# Designing a minibinder against a bacterial phosphatidylethanolamine-binding protein

Target, a bacterial phosphatidylethanolamine-binding protein: MRLKSVFENNGFMPAKYTCDAGDNSPEFIIEDVPENTKSFAMTMEDRDSPIRAMVHWIIFNIPADTREMKENKVPQASIQGTNDYGKCSYKGPCPDSSIHRYEFKLFALDRVLEVDERTKKAELENLIRGRTLAEAILTGLYSRD

Starting minibinder: DEIERISQAIKAVATIIIKNKRFLRRNRPTLSPEEQRQAEENIRQLEREYEELLREFERLKRQ

Predicted complex (target, then binder):
Amino acid sequence: MRLKSVFENNGFMPAKYTCDAGDNSPEFIIEDVPENTKSFAMTMEDRDSPIRAMVHWIIFNIPADTREMKENKVPQASIQGTNDYGKCSYKGPCPDSSIHRYEFKLFALDRVLEVDERTKKAELENLIRGRTLAEAILTGLYSRD
Amino acid sequence: DEIERISQAIKAVATIIIKNKRFLRRNRPTLSPEEQRQAEENIRQLEREYEELLREFERLKRQ
Repeated sequence: MRLKSVFENNGFMPAKYTCDAGDNSPEFIIEDVPENTKSFAMTMEDRDSPIRAMVHWIIFNIPADTREMKENKVPQASIQGTNDYGKCSYKGPCPDSSIHRYEFKLFALDRVLEVDERTKKAELENLIRGRTLAEAILTGLYSRD
Repeated sequence: DEIERISQAIKAVATIIIKNKRFLRRNRPTLSPEEQRQAEENIRQLEREYEELLREFERLKRQ
């Protein structure tokens, strides 16, 4: 399974996806989807904080026939969980004065999850354990300097 | 270009290592023992990632 956007893996993210220009969620293309996929989940994390990762986006119950996610839109029937900023939405990169890596993980799941927008990353990880058919990672860089 | 992307990743990880080491030095007295251990482990993981990226960079240059 592959996850693509307008930026390449380890490439810089456009400012429109960040706090500098509107926190629009990126466009995504999903390729090589496993047979028997029933839904997708996606997380976005800043893993480069000194102590713990910060979760910027949680989305799940993305329909199994999804092959494109439009910029600044969520697929119908998908649910956005609670990020580490207390919001059920995409929070774009807003690093201080250095470069950060933002990791998008896509999970192809063997089921639809029976949870709601109060779901945080730890709960999502528990729910998908043993139920993930494939995983894809796309890493974007951003710096405000 | 794949070599260019790896080079960007190497520079990013090196910068992050320096920043996290500085954070640990400045904040060690105010961190709990568990936070200190986590910060130290995160630096070690970053150093392993840095070495992996260097190996991949050298592999690509030999192609």

All structures here were modeled, and the effects on binding are computed estimates that no experiment has tested.

## 1. R5V/L46F

We begin with R5V/L46F, which decreased predicted affinity relative to the starting design. On the binder's first helix, R5 had formed a salt bridge with target E8, something valine cannot do. On the second helix, L46 had only grazed target D48 and R101. The mutant could not be placed reliably, so the lost charge and the added bulk both remained suspects.

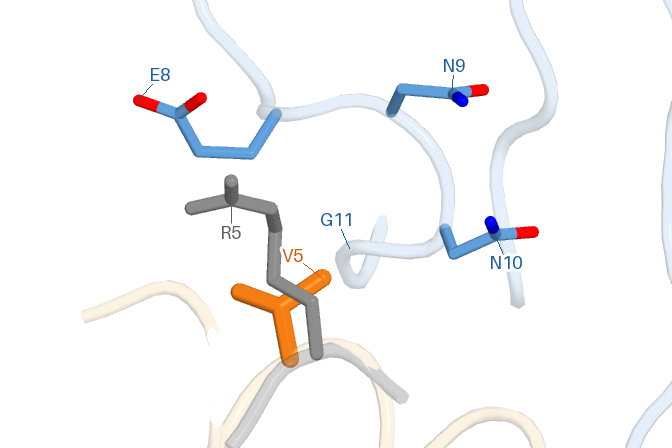
R5V near target E8, N9, N10 and G11, with the old side chain in gray, the new one in orange and target residues in blue. Each close-up shows one of several predicted models, with close polar atoms joined by dashes; the discussion ignores those that don't recur across predictions.

## 2. R5H/N42W

R5H/N42W left predicted affinity about level with the start. Histidine gave up the salt bridge but rested against target E8, N10 and G11. On the second helix, N42 had hydrogen-bonded to the backbone of target P50 and I51, whereas tryptophan lay against target R47, I51, R52 and A53. The binder shifted, its N20 gaining a backbone hydrogen bond to target I51 while other first-helix contacts fell away. Gains and losses may have canceled, and neither mutation was kept.

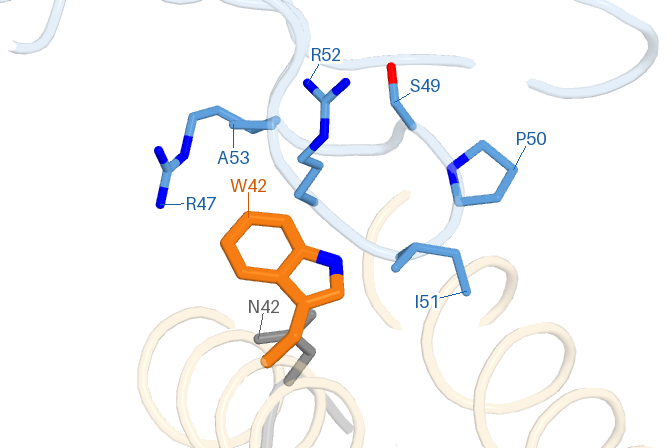
N42W beside target R47 and S49 through A53.

## 3. V13L/I16L

The first-helix pair V13L/I16L was computed to be unfavorable. Binder V13 had just brushed target R101, while I16 had packed against target D48 and R101. Leucine branches farther from the backbone than either, so it fills space differently. With no dependable model of the complex, the cause stayed unclear, and the starting design remained in place.

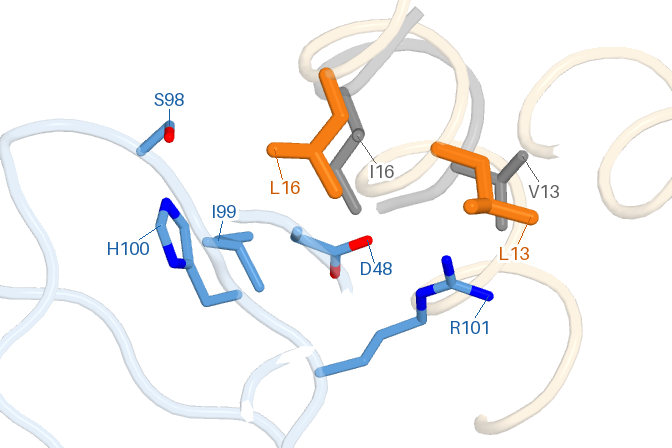
V13L/I16L facing target D48 and S98 through R101.

## 4. K19T/E35D

With K19T/E35D, predicted affinity increased. On the first helix, threonine surrendered lysine's salt bridge to target D96 and hydrogen bond to target H100, but kept a hydrogen bond to target S98 and nestled against it. On the second, aspartate preserved the packing on target I51 and added a salt bridge to target R52. Perhaps the shorter side chains held their partners with less loss of flexibility. Both were carried forward in the best design so far.

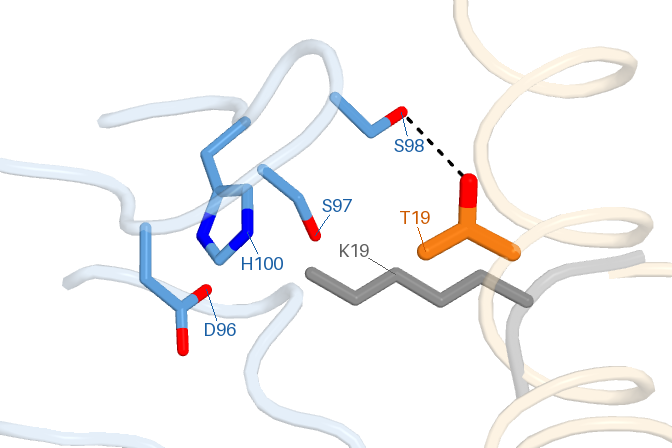
K19T near target D96, S97, S98 and H100.

## 5. A12K/R22N

Against that design, A12K/R22N lowered predicted affinity. Both sites lay on the binder's first helix, where A12 had sat against target I99 and L141 and R22 had no lasting partner. The mutant's placement was uncertain. A charge on that hydrophobic patch was a plausible culprit, although it was not tested alone.

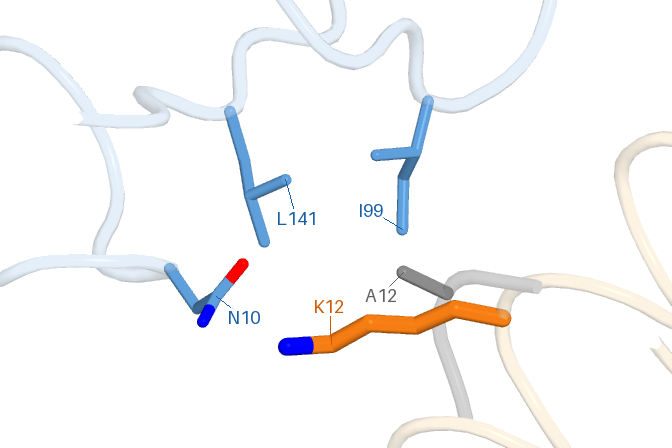
A12K near target N10, I99 and L141.

## 6. A12I/I16L

A12I/I16L was computed to be favorable. Binder residue 12 went from touching target I99 and L141 to packing against target R101 and L141. Leucine at 16 retained target D48 but let go of I99 and R101, and binder Q8 and T15 also lost contacts.

So what improved? Isoleucine may have covered the leucine and the arginine's hydrocarbon stem better than alanine could. Notice that I16L had also appeared in the unfavorable third mutant, so its companions evidently mattered. Both mutations joined the best design so far.

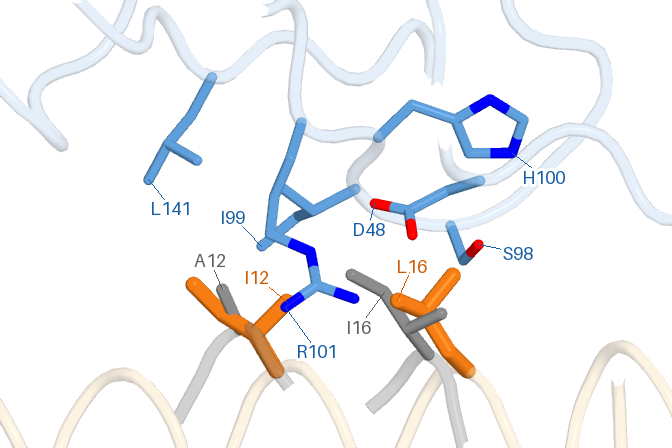
A12I/I16L facing target D48, S98 through R101, and L141.

## 7. F23Y/L31E

Predicted affinity decreased with F23Y/L31E. Tyrosine on the binder's first helix lay against target P50 and I51, just as phenylalanine had. In the loop between the helices, glutamate only skimmed target I51, as leucine had. Both mutations added polarity near a hydrophobic surface, but the contacts themselves did not explain the decline.

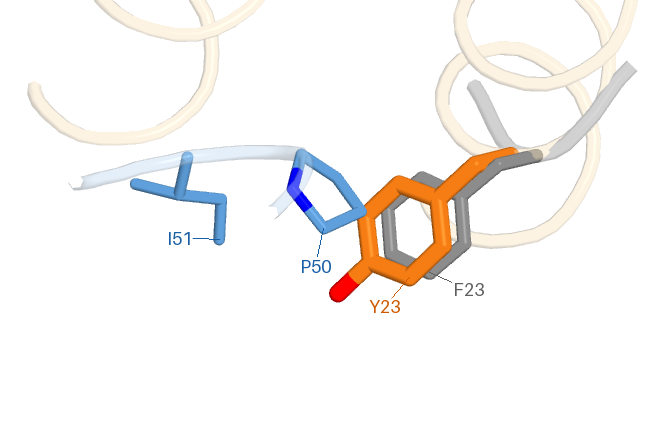
F23Y beside target P50 and I51.

## 8. N20Y/D35W

N20Y/D35W was computed to be strongly unfavorable, and no convincing complex emerged. Binder N20 had rested on target P50, while D35 had touched target I51 and paired with R52. Two large aromatic groups may have crowded this target loop from both helices, and tryptophan could not replace the salt bridge.

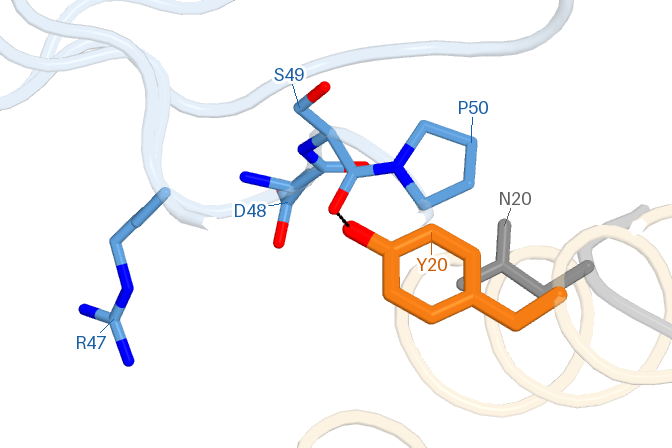
N20Y near target R47 through P50.

## 9. Q8S/I12T

Q8S/I12T brought a decrease in predicted affinity. Binder Q8 had made only glancing contact with target N10 and L141, and serine made none that persisted. Threonine at 12 touched target I99 in place of R101 and L141, while binder T15 picked up target S98. Threonine is branched like isoleucine but smaller and polar, so poorer hydrophobic coverage was a reasonable explanation.

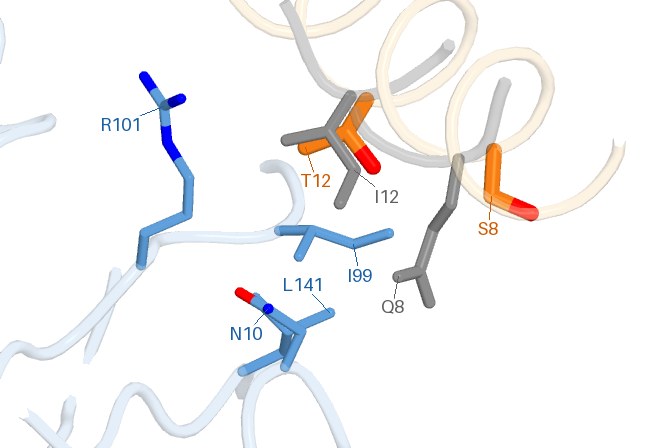
Q8S/I12T near target N10, I99, R101 and L141.

## 10. A39L/E49S

Predicted affinity fell sharply with the second-helix pair A39L/E49S. Binder E49 had formed salt bridges with target R47 and R101, and serine had neither the charge nor the reach for that job. A39 had sat at the edge of target P50, where leucine might not fit. Without a trustworthy pose, the two effects could not be separated.

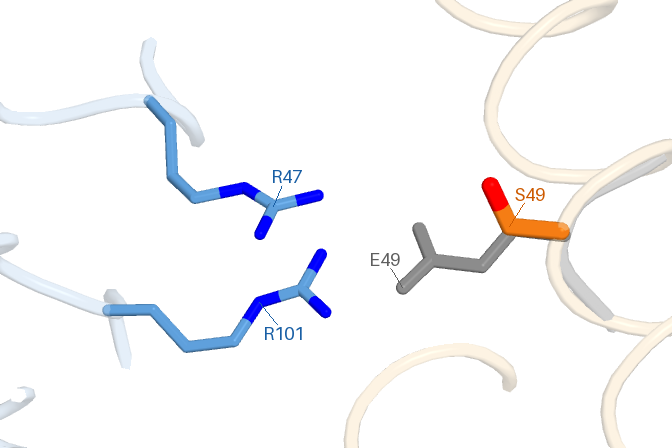
E49S overlaid on the earlier design's pose, with target R47 and R101.

## 11. F23M/L31M

F23M/L31M was computed to be unfavorable. Methionine at binder position 23 held on to target P50 but lost I51, which the methionine at loop position 31 now contacted. Binder N20 also came away from target P50. Two flexible chains may have been a poor substitute for one rigid ring spanning both target residues.

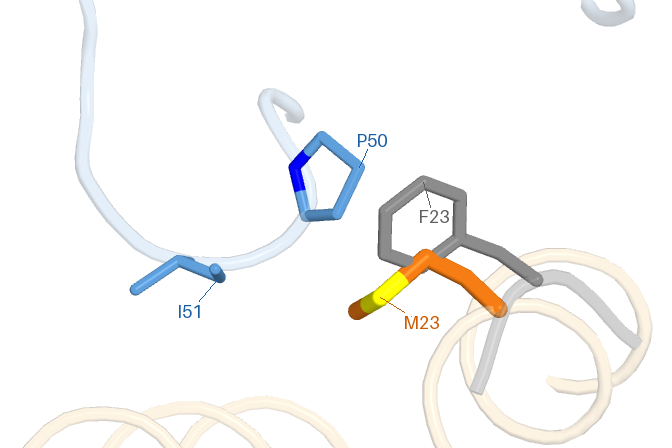
F23M beside target P50 and I51.

## 12. L16K/N42Q

L16K/N42Q produced a large decrease in predicted affinity and left the binding geometry unresolved. Binder L16 had packed against target D48. Lysine might have paired with that acid, but it also brought positive charge near target R101. Glutamine at binder position 42, one carbon longer than asparagine, may have overshot the hydrogen bonds to the backbone of target P50 and I51.

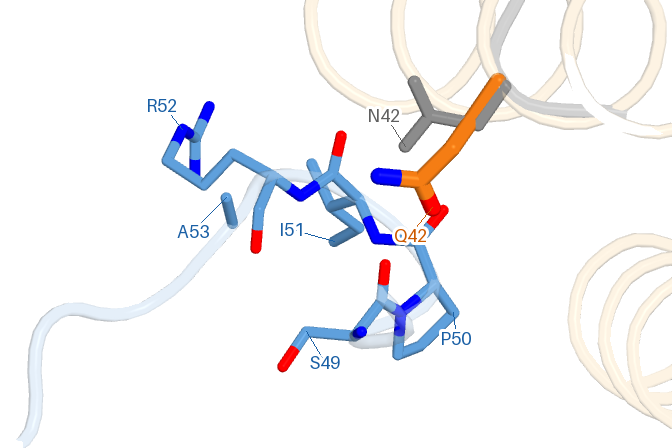
N42Q overlaid on the earlier design's pose, with target S49 through A53.

## 13. N20V/A39Y

N20V/A39Y was computed to be highly unfavorable, with no reliable placement on the target. Binder N20 and A39 had flanked target P50 from separate helices. Valine is branched and less suited to helices than many residues, and tyrosine is far bulkier than alanine. Each position had now figured in two steep declines, suggesting tight space around the proline, though neither had been changed alone.

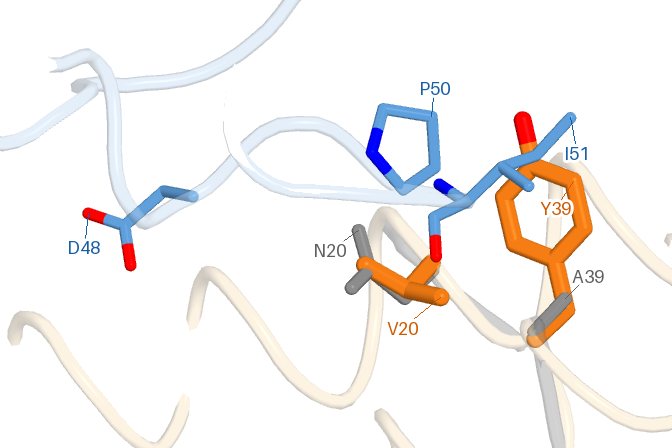
N20V/A39Y overlaid on the earlier design's pose, with target D48, P50 and I51.

## 14. A9Q/L46K

A9Q/L46K increased predicted affinity substantially. On the first helix, A9 had lacked a steady partner, and glutamine reached out to hydrogen-bond with target R101. On the second, L46 had hardly met that arginine. Lysine packed against target D48, formed a salt bridge with it and hydrogen-bonded to the backbone of target R47. Binder N42 also gained a hydrogen bond to the backbone of target S49.

This polar network apparently outweighed the lysine's closeness to the positive charge of target R101. The mutant became the best design so far.

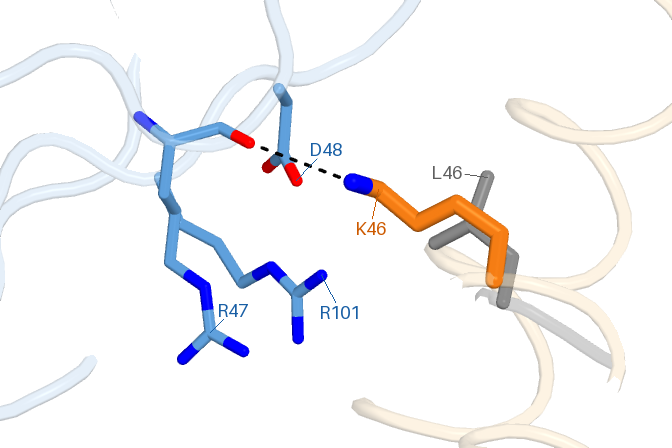
L46K among target R47, D48 and R101.

## 15. L16I/K46A

With L16I/K46A, predicted affinity dropped steeply. Isoleucine at binder position 16 added target R101 to its contact with D48, and binder T19 regained target S98. Alanine at 46, however, lost all of lysine's interactions. The hydrogen bonds from binder Q9 to target R101 and from binder N42 to target S49 disappeared too. This suggested that K46 supported the wider network, although reverting position 16 may also have contributed.

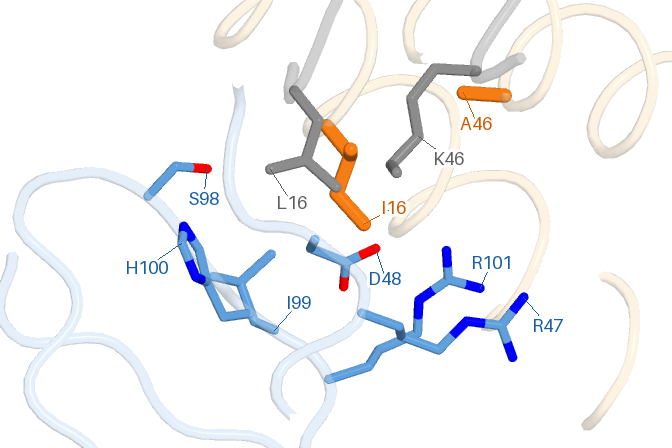
L16I/K46A near target R47, D48 and S98 through R101.

## 16. F23Y/D35E

F23Y/D35E made little difference to predicted affinity. Tyrosine again preserved the ring's packing on target P50 and I51. Glutamate at binder position 35 still touched target I51 but lost the salt bridge to R52, which instead hydrogen-bonded with binder Q38, perhaps in compensation. The result also hinted that L31E had been the costlier half of mutant 7, though the backgrounds differed. Neither mutation was kept.

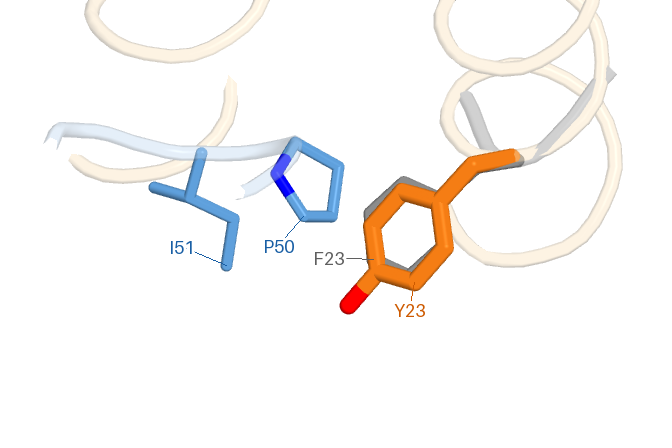
F23Y against target P50 and I51.

## What this target wants from a binder

The best design overall was mutant 14, carrying A9Q/A12I/L16 in the first helix together with K19T, and E35D/L46K in the second, its L16 coming from I16L. Its interface was modeled with confidence, and its predicted affinity was far above the start.

Final sequence: DEIERISQQIKIVATLIITNKRFLRRNRPTLSPEDQRQAEENIRQKEREYEELLREFERLKRQ

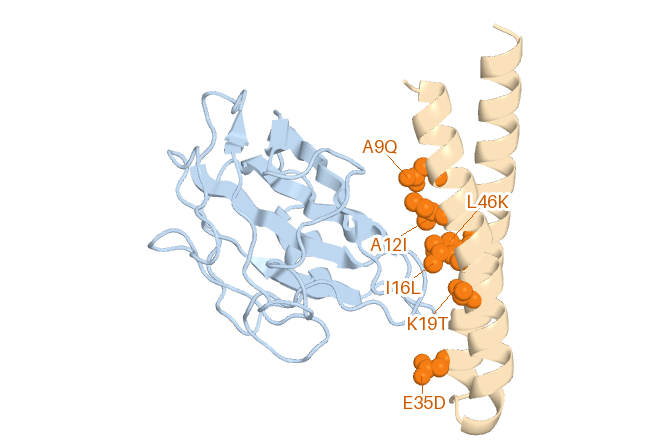
The whole final complex, with the target in pale blue, the binder in pale orange and side chains that differ from the start as orange spheres.

The predictions favored a charged and polar network around target R47, D48 and R101. In the binder, that meant a lysine at 46 for the aspartate, a glutamate at 49 for both arginines, and a glutamine at 9 to hydrogen-bond with R101. Next door, they favored a hydrophobic isoleucine at binder position 12, covering target I99, R101 and L141, with leucine at 16 against target D48.

Around target P50 and I51, the models favored an aromatic ring at binder position 23 and compact residues at 20 and 39. Binder N42 bonded to that loop's backbone, Q38 packed on target I51, and an acid at 35 lay beside it, with aspartate also pairing with target R52.

The changes to avoid, by these predictions, were polar or charged residues at binder position 12, lysine at 16, bulk at 20, 35 or 39, and removal of the charges at 46 or 49. Because every mutant carried two mutations, each of these single-position preferences remained an inference.